# Fitting a minibinder to the loops of a SET domain

A protein surface made largely of loops poses a chemical problem: its exposed backbone groups need hydrogen-bond partners, while its scattered nonpolar side chains need cover. The target here, a SET domain-containing protein from Saprospiraceae, presented such a surface to an 86-residue minibinder. Every structure and effect described here was computed, and none comes from a binding measurement.

Target sequence: MKEFILTADLNWEHIGYFEHLELRKAKETGGLGLFASIDFKPNEKICSFSAREVVQTPNYLTVQLDDQRHILLFPEHLQYINHSCAPTVFFDTERMELISLDHLVAGTELTFFYPSTEWDMNQSFVCNCGAEKCQKFISGAAGLDKNILKEYKLNPFIKNKLGEL

Starting binder: SKEAAREFVAELTDAELRLMMELRPRGNGRSLPPPTPEEEAAAIRANYGQVSPEEERVAEGILQQIEARGIDSDRFFVAAHRRLRQ

In silico complex, binder last:
Amino acid sequence: MKEFILTADLNWEHIGYFEHLELRKAKETGGLGLFASIDFKPNEKICSFSAREVVQTPNYLTVQLDDQRHILLFPEHLQYINHSCAPTVFFDTERMELISLDHLVAGTELTFFYPSTEWDMNQSFVCNCGAEKCQKFISGAAGLDKNILKEYKLNPFIKNKLGEL
Amino acid sequence: SKEAAREFVAELTDAELRLMMELRPRGNGRSLPPPTPEEEAAAIRANYGQVSPEEERVAEGILQQIEARGIDSDRFFVAAHRRLRQ
């Protein structure tokens, strides 16, 4: 009886606060997500980030800096920022700052457009973000039309890779 | 390898590639660790109830070829997607 109701009512479980951010776990799937615990203005610095570790082989938690370098994020909770084709934040890899893209109301999930940092991901996925402009399949910027990518804020590494095409 | 995936994708029709894309489970990137190849194949097979018996036979043949050729399933889907977008 209750099982079919749970599939219709996806809920998040609070895990902890990290300054102005809140980590939650999806009750249905166990997947993690990071949420704003206060409001942010458009283009506001949310926090600085740095490399906890630099690796040459990316995984599902790394952020790409260039052809050779991928980083595991510090603070570690930033690793759990999910993808959206209508993102709310941007990883600025030049300044090493996480930036809001628009007004974020407290309780809003932080999401970034993974192709804004990732060229050719080792871990592609069928996107379920629900955005009207959802690209449906996410494998990095190399897999998307340049005309589509023009509508997104992109890091210089990705812009440079696009120019090499 | 990327080359092996592209070569196999070239042997398939658009309809076969769309079938495989439809059967792939949805994800959102970082929420959960990615599945192993065995887990992904099992998840695709779990979706066979959404397609006809003929489509199931086709998909199973494709999964068996991916395994037999040692193709990374992620590279298969990336190659399939790029072909279908063009």
């Amino acid at each position: 009886m209750k099982e079919f109701i749970l599939t219709a009512d996806l809920n998040w479980e609070h895990i902890g606060y990290f300054e102005h951010l809140e980590l939650r776990k999806a009750k249905e799937t166990g997947g993690l997500g990071l949420f704003a615990s206060i409001d942010f203005k458009p283009n506001e610095k949310i926090c600085s980030f740095s490399a906890r570790e630099v690796v040459q082989t990316p995984n599902y938690l790394t952020v790409q800096l260039d052809d050779q370098r991928h980083i595991l994020l510090f603070p570690e909770h930033l690793q759990y920022i999910n993808h959206s084709c209508a993102p709310t934040v941007f990883f600025d890899t030049e300044r090493m700052e996480l930036i809001s893209l628009d007004h974020l109301v407290a309780g809003t999930e932080l999401t970034f457009f993974y192709p804004s940092t990732e060229w050719d991901m080792n871990q592609s996925f069928v996107c379920n973000c629900g955005a009207e402009k959802c690209q449906k399949f996410i494998s990095g910027a190399a897999g998307l039309d340049k005309n589509i990518l023009k509508e997104y804020k992109l890091n210089p590494f990705i812009k440079n890779k696009l120019g090499e095409l | 390898s990327k080359e092996a995936a592209r070569e196999f994708v070239a042997e398939l029709t658009d309809a076969e590639l769309r079938l495989m894309m439809e059967l792939r489970p949805r994800g959102n990137g970082r929420s959960l660790p990615p599945p192993t190849p065995e887990e992904e194949a099992a998840a695709i097979r779990a979706n066979y109830g959404q397609v006809s018996p003929e489509e199931e036979r086709v998909a199973e043949g494709i999964l068996q070829q991916i395994e037999a050729r040692g193709i990374d399933s992620d590279r298969f889907f990336v190659a399939a997607h790029r072909r279908l977008r063009q």

In the starting model, a long binder loop ran past the target's G31, Y60, N82, Y114 and V126. The binder's second and fifth helices met target F137, and the fifth also reached S124. A script chose the changes, applying each set to the best binder so far, called the working design.

## Design 1: R to K at position 26, L to K at position 32

After these changes, the predicted affinity for the target was higher. Binder K26 lay against target V126 and N128, as the arginine had. Binder L32 had only rested on target G31, whereas K32 also reached G30 and hydrogen-bonded to the backbone of T29. Lysine plausibly suited this exposed backbone because its chain ends in a hydrogen-bond donor, though neither change was tested alone. Binder R85 also gained contact with target G143. This became the working design.

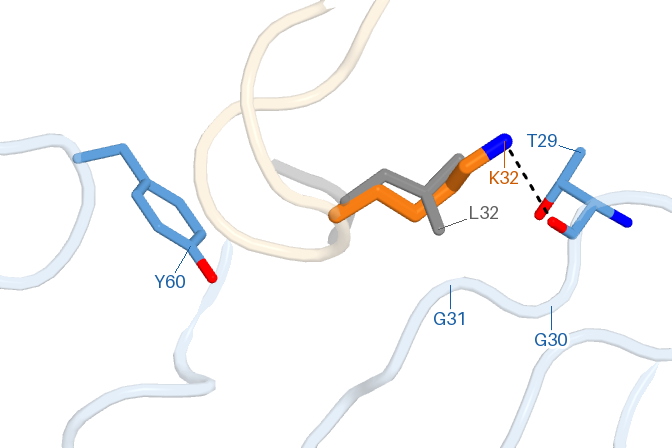
L to K at binder position 32, with the old side chain in gray, the new one in orange, and target T29, G30, G31 and Y60 in blue. Throughout, dashed lines are the polar contacts of just the one model drawn; some don't hold up in repeat predictions, and the text doesn't count them.

## Design 2: G to F at position 29, R to L at position 30

Following these changes, the binder was predicted to bind far more weakly, and it had no reliable placement on the target. Binder R30 had hydrogen-bonded to the backbone of target L61 and T62 while lying against F112 and Y114. A leucine side chain cannot make such bonds. Phenylalanine may also have crowded the loop where glycine had only grazed target N82, Y114 and F125. Both changes were dropped.

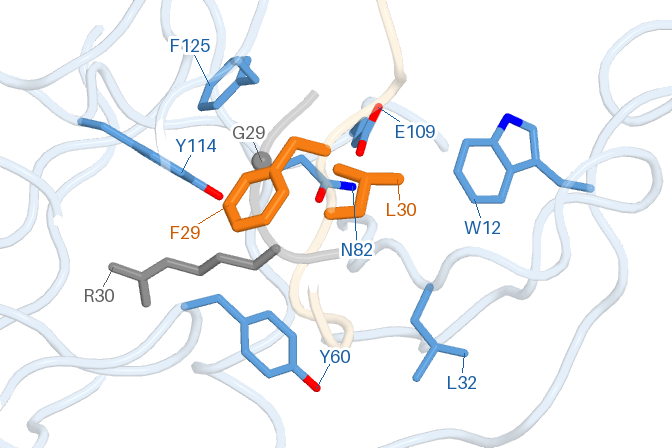
G to F at position 29 and R to L at position 30, laid onto the earlier pose near target Y60, N82, Y114 and F125.

## Design 3: R to L at position 30, F to E at position 77

This pair appeared to impair binding severely in the model, again leaving the binder's position uncertain. Besides losing the arginine's hydrogen bonds, it put a charge where binder F77 had lain against the nonpolar ring of target F137. Either loss could have been responsible, and the working design stood.

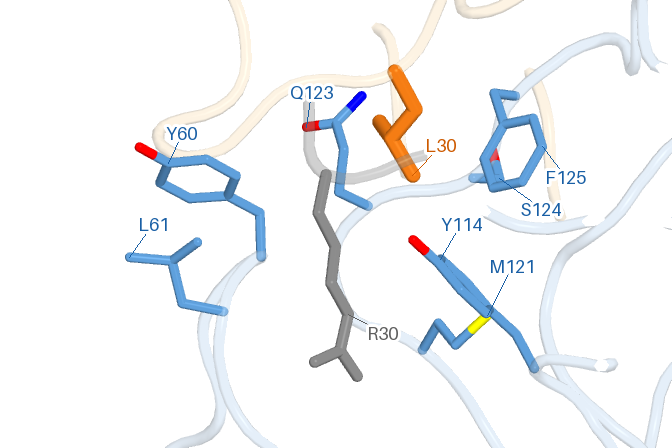
R to L at position 30, laid onto the earlier pose near target Y60, L61 and Y114.

## Design 4: D to E at position 74, V to I at position 78

After these changes in the fifth helix, the computed affinity was lower. Binder E74 kept the aspartate's contact with target Q123 and its hydrogen bonds to S124. Binder I78, however, touched target S124, where the valine had touched F137. Trading an aromatic neighbor for a polar one may have hurt, but the longer acid could also have contributed. Neither was kept.

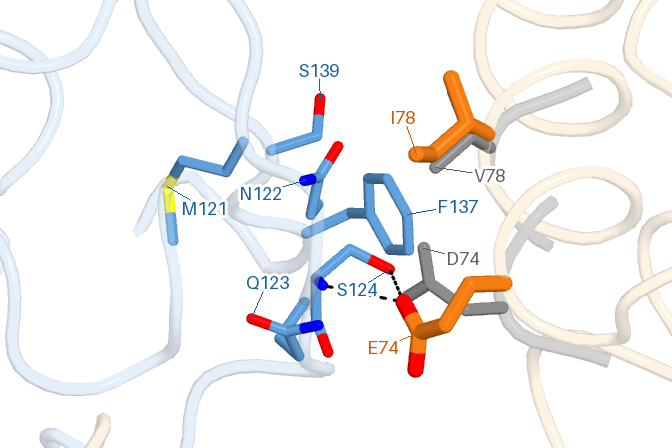
D to E at position 74 and V to I at position 78, near target Q123, S124 and F137.

## Design 5: R to K at position 30, S to D at position 31

Following these changes, the binder was expected to bind more weakly. Binder K30 still touched target F112 and Y114 and hydrogen-bonded to the backbone of Y60 and T62, but it lost L61. Lysine's small amine probably replaced arginine's broad, flat tip only in part. Binder D31 kept the serine's backbone bonds to target L32 and N82, but no longer nestled against L32. The pair was set aside.

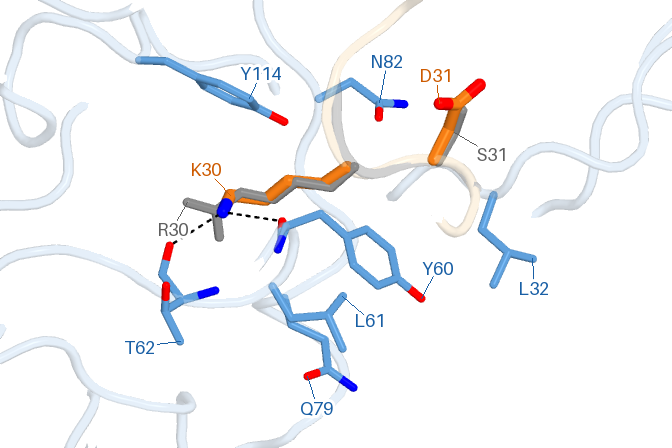
R to K at position 30 and S to D at position 31, near target L32, L61, T62, N82 and Y114.

## Design 6: K to A at position 26, S to D at position 31

The model suggested that these changes impaired binding. Binder A26 still touched target V126 and N128, but the neighboring G27 lost its backbone bond to N128. Binder D31 lost both its packing and its backbone bond with target L32. Aspartate had now loosened that contact twice, hinting at a poor fit beside the leucine. The working design stayed as it was.

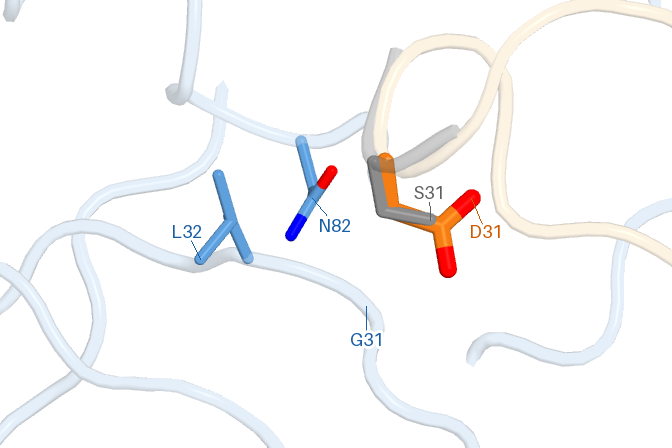
S to D at position 31, near target G31, L32 and N82.

## Design 7: G to S at position 27, N to Y at position 28, D to F at position 74

After these changes, the predicted affinity was far lower. Binder G27 had paired with the backbone of target V126 and N128, which S27 now only brushed. Binder Y28 gave up the asparagine's contacts with target N82 and H83 and lay against T29 and N128. Binder F74, with no polar side-chain group, lost the hydrogen bonds to target S124. New contacts along the fifth helix apparently could not compensate, and all three changes were discarded.

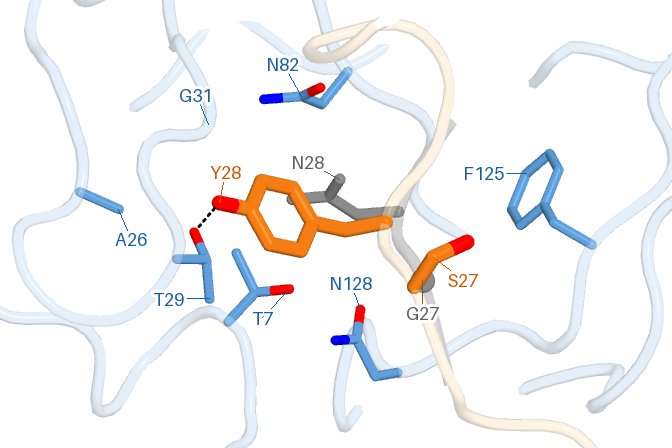
G to S at position 27 and N to Y at position 28, near target T29, N82, F125 and N128.

## Design 8: P to A at position 25, F to R at position 77

Following these changes, the binder was predicted to bind much more weakly, with no dependable bound arrangement. Binder P25 had scarcely met target V126, although its rigid ring may have shaped the loop. Arginine at 77 once more put a charge in place of the ring that had met target F137. The two effects could not be separated, and neither change was kept.

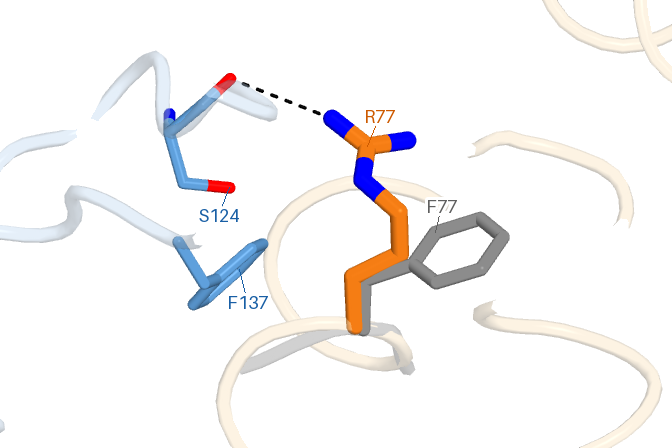
F to R at position 77, near target S124 and F137.

## Design 9: G to S at position 27, S to P at position 73, D to N at position 74

These changes appeared to enhance the modeled binding. This time binder S27 kept the backbone pairing with target V126 and N128 and added contact with F125, so serine alone had probably not caused the trouble in design 7. Binder N74 kept the bonds to target S124 and added one to the backbone of N122. Unlike aspartate, asparagine can donate a side-chain hydrogen bond as well as accept one.

Position 73 had no stable contact before or after, though proline often suits the start of a helix. A few contacts faded, including binder V78 with target F137, but all three changes entered the working design.

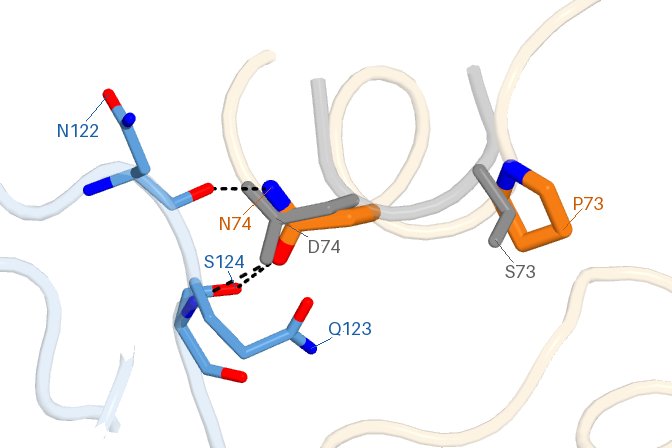
S to P at position 73 and D to N at position 74, near target N122, Q123 and S124.

## Design 10: S to V at position 31, F to K at position 77

After these changes, the computed affinity was far lower, and the binder could not be placed with confidence. Branched valine may have disturbed the backbone bonds that binder S31 had made to target L32 and N82. Lysine was another charged replacement for F77 beside target F137. All such replacements had fared badly, though always alongside another change. The pair was dropped.

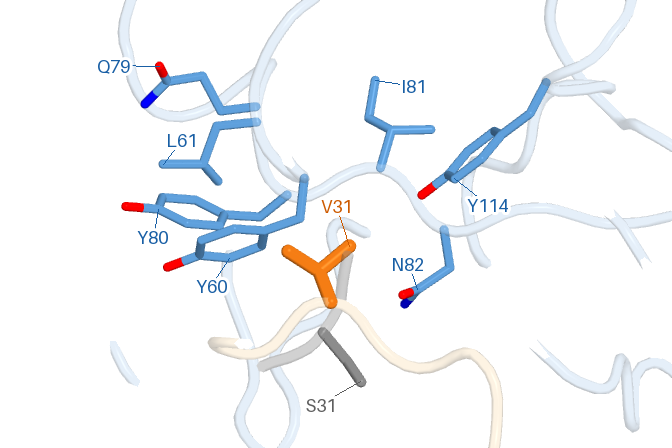
S to V at position 31, near target Y60, Q79, N82 and Y114.

## Design 11: M to Y at position 21, R to E at position 30

Following these changes, the binder was expected to bind far more weakly. Binder Y21 touched target F137 as methionine had. Binder E30, however, abandoned target Y60, L61, T62, F112 and Y114 for T29, and binder N28 lost contact with target N82. Glutamate cannot donate hydrogen bonds to backbone carbonyls as arginine can, which probably explains the move. Neither change was carried forward.

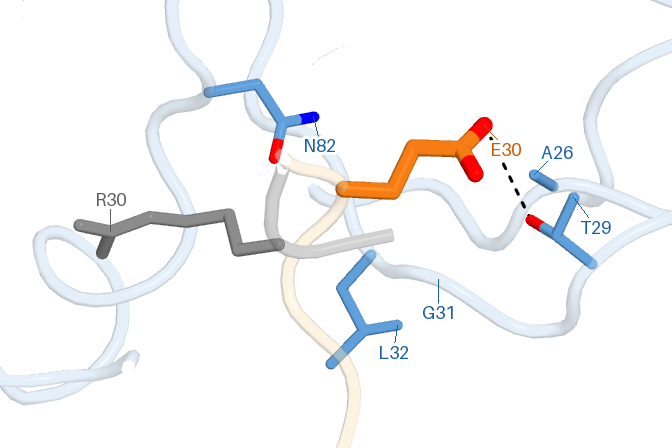
R to E at position 30, with the old binder laid onto the new pose near target T29, G31, L32 and N82.

## Design 12: K to V at position 26, P to L at position 34, R to T at position 85

In the model, this set appeared to impair binding greatly. Binder V26 kept target V126 and N128 and added F4. Binder L34 held on to target Q123 but lost the proline's contact with Y60, and the short T85 lost the arginine's hold on target G143 and L144. Losing a rigid proline against an aromatic ring was one plausible cost among several. The working design was unchanged.

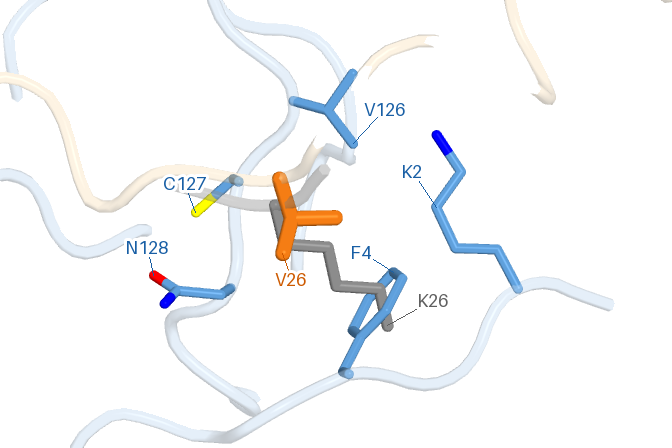
K to V at position 26, near target F4, V126 and N128.

## Design 13: S to V at position 27, N to H at position 74

After these changes, the predicted affinity was much lower. Binder V27 kept the serine's contacts. Binder H74 still bonded to the backbone of target S124, but lost the bonds to its side chain and to N122, perhaps because the ring fitted less well than a compact amide. Elsewhere, binder R30 lost target L61 and binder N28 lost target N82, despite gains at S31 and R75. Both changes were discarded.

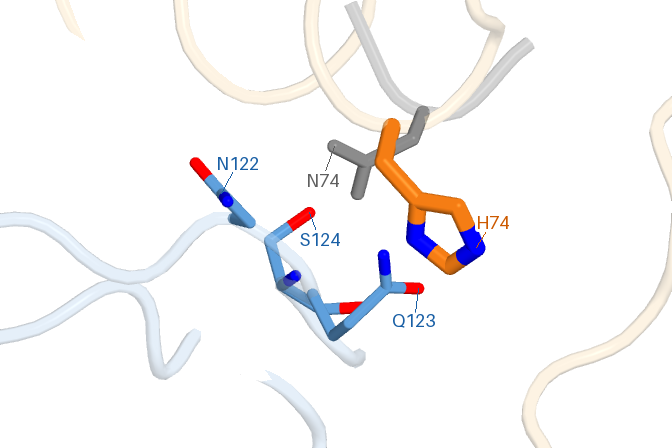
N to H at position 74, near target N122, Q123 and S124.

## Design 14: F to L at position 8, H to N at position 81

Following these changes, the binder was predicted to bind more strongly. Position 8, in the first helix, made no lasting target contact in either form, and binder N81 touched target F137 as histidine had. Binder R82 even lost a salt bridge to target D120, and binder R85 its packing on G143. The contacts did not explain the gain. This became the working design.

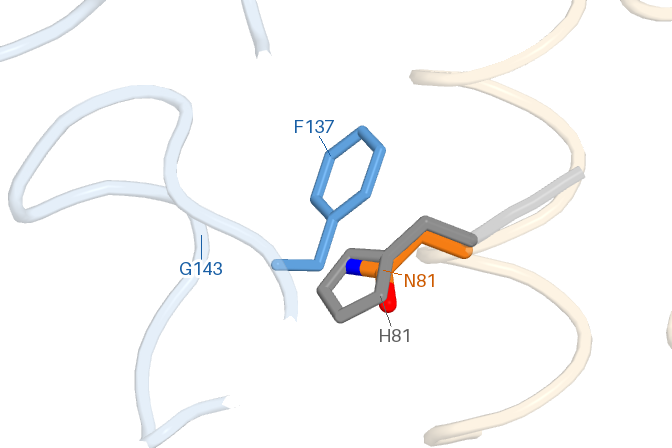
H to N at position 81, near target F137 and G143.

## Design 15: K to R at position 26, S to G at position 31, N to Y at position 81

These changes appeared to impair the modeled binding. Binder R26 and Y81 kept their predecessors' partners, and binder R30 gained target Q79. Binder G31 kept the backbone bonds to target L32 and N82 but lost the serine's contact with the target's own G31. That loss, or glycine's extra flexibility, may have contributed. None of the changes was kept.

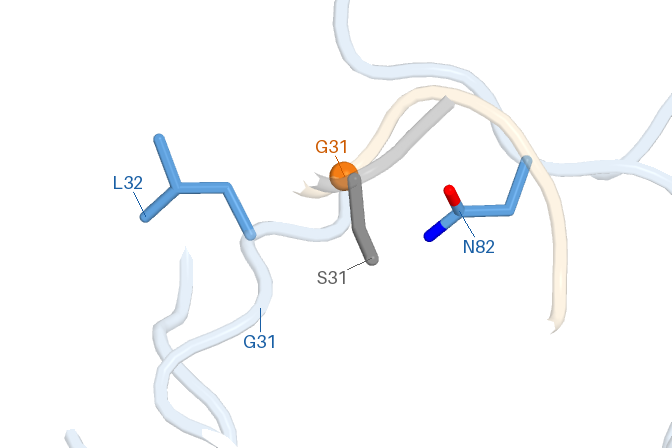
S to G at position 31, near target G31, L32 and N82.

## The resulting binder

Design 14 was the best overall, with a confidently modeled interface and far stronger predicted binding than the start. It carried L8, K26, S27, K32, P73, N74 and N81.

Final binder: SKEAARELVAELTDAELRLMMELRPKSNGRSKPPPTPEEEAAAIRANYGQVSPEEERVAEGILQQIEARGIDPNRFFVAANRRLRQ

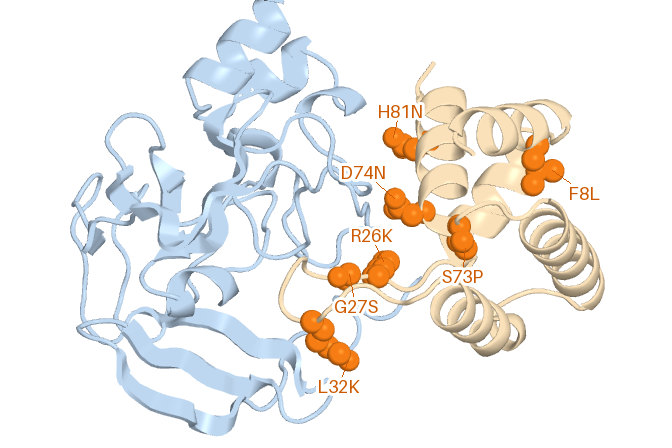
The final complex, with the target in pale blue, the binder in pale orange, and side chains that differ from the start as orange spheres.

## What this target wants from a binder

The predictions favored a loop that satisfied the target's exposed backbone. At its center, binder R30 bonded to the backbone around target Y60 and T62 while lying against F112 and Y114. Designs with leucine, glutamate or lysine there all fared worse. Around it, the favored binder residues were S27 paired with target V126 and N128, N28 at target N82 and H83, S31 at target L32 and N82, K32 reaching target T29, and P34 against target Y60.

On the helices, the predictions favored a compact amide at binder position 74 for target N122 and S124, and uncharged cover for target F137 from binder M21, F77, V78 and N81.

They argued against charge at position 77, rings at 28 or 74, and aspartate, valine or glycine at 31. Because changes always came in groups, each of these preferences remains an inference.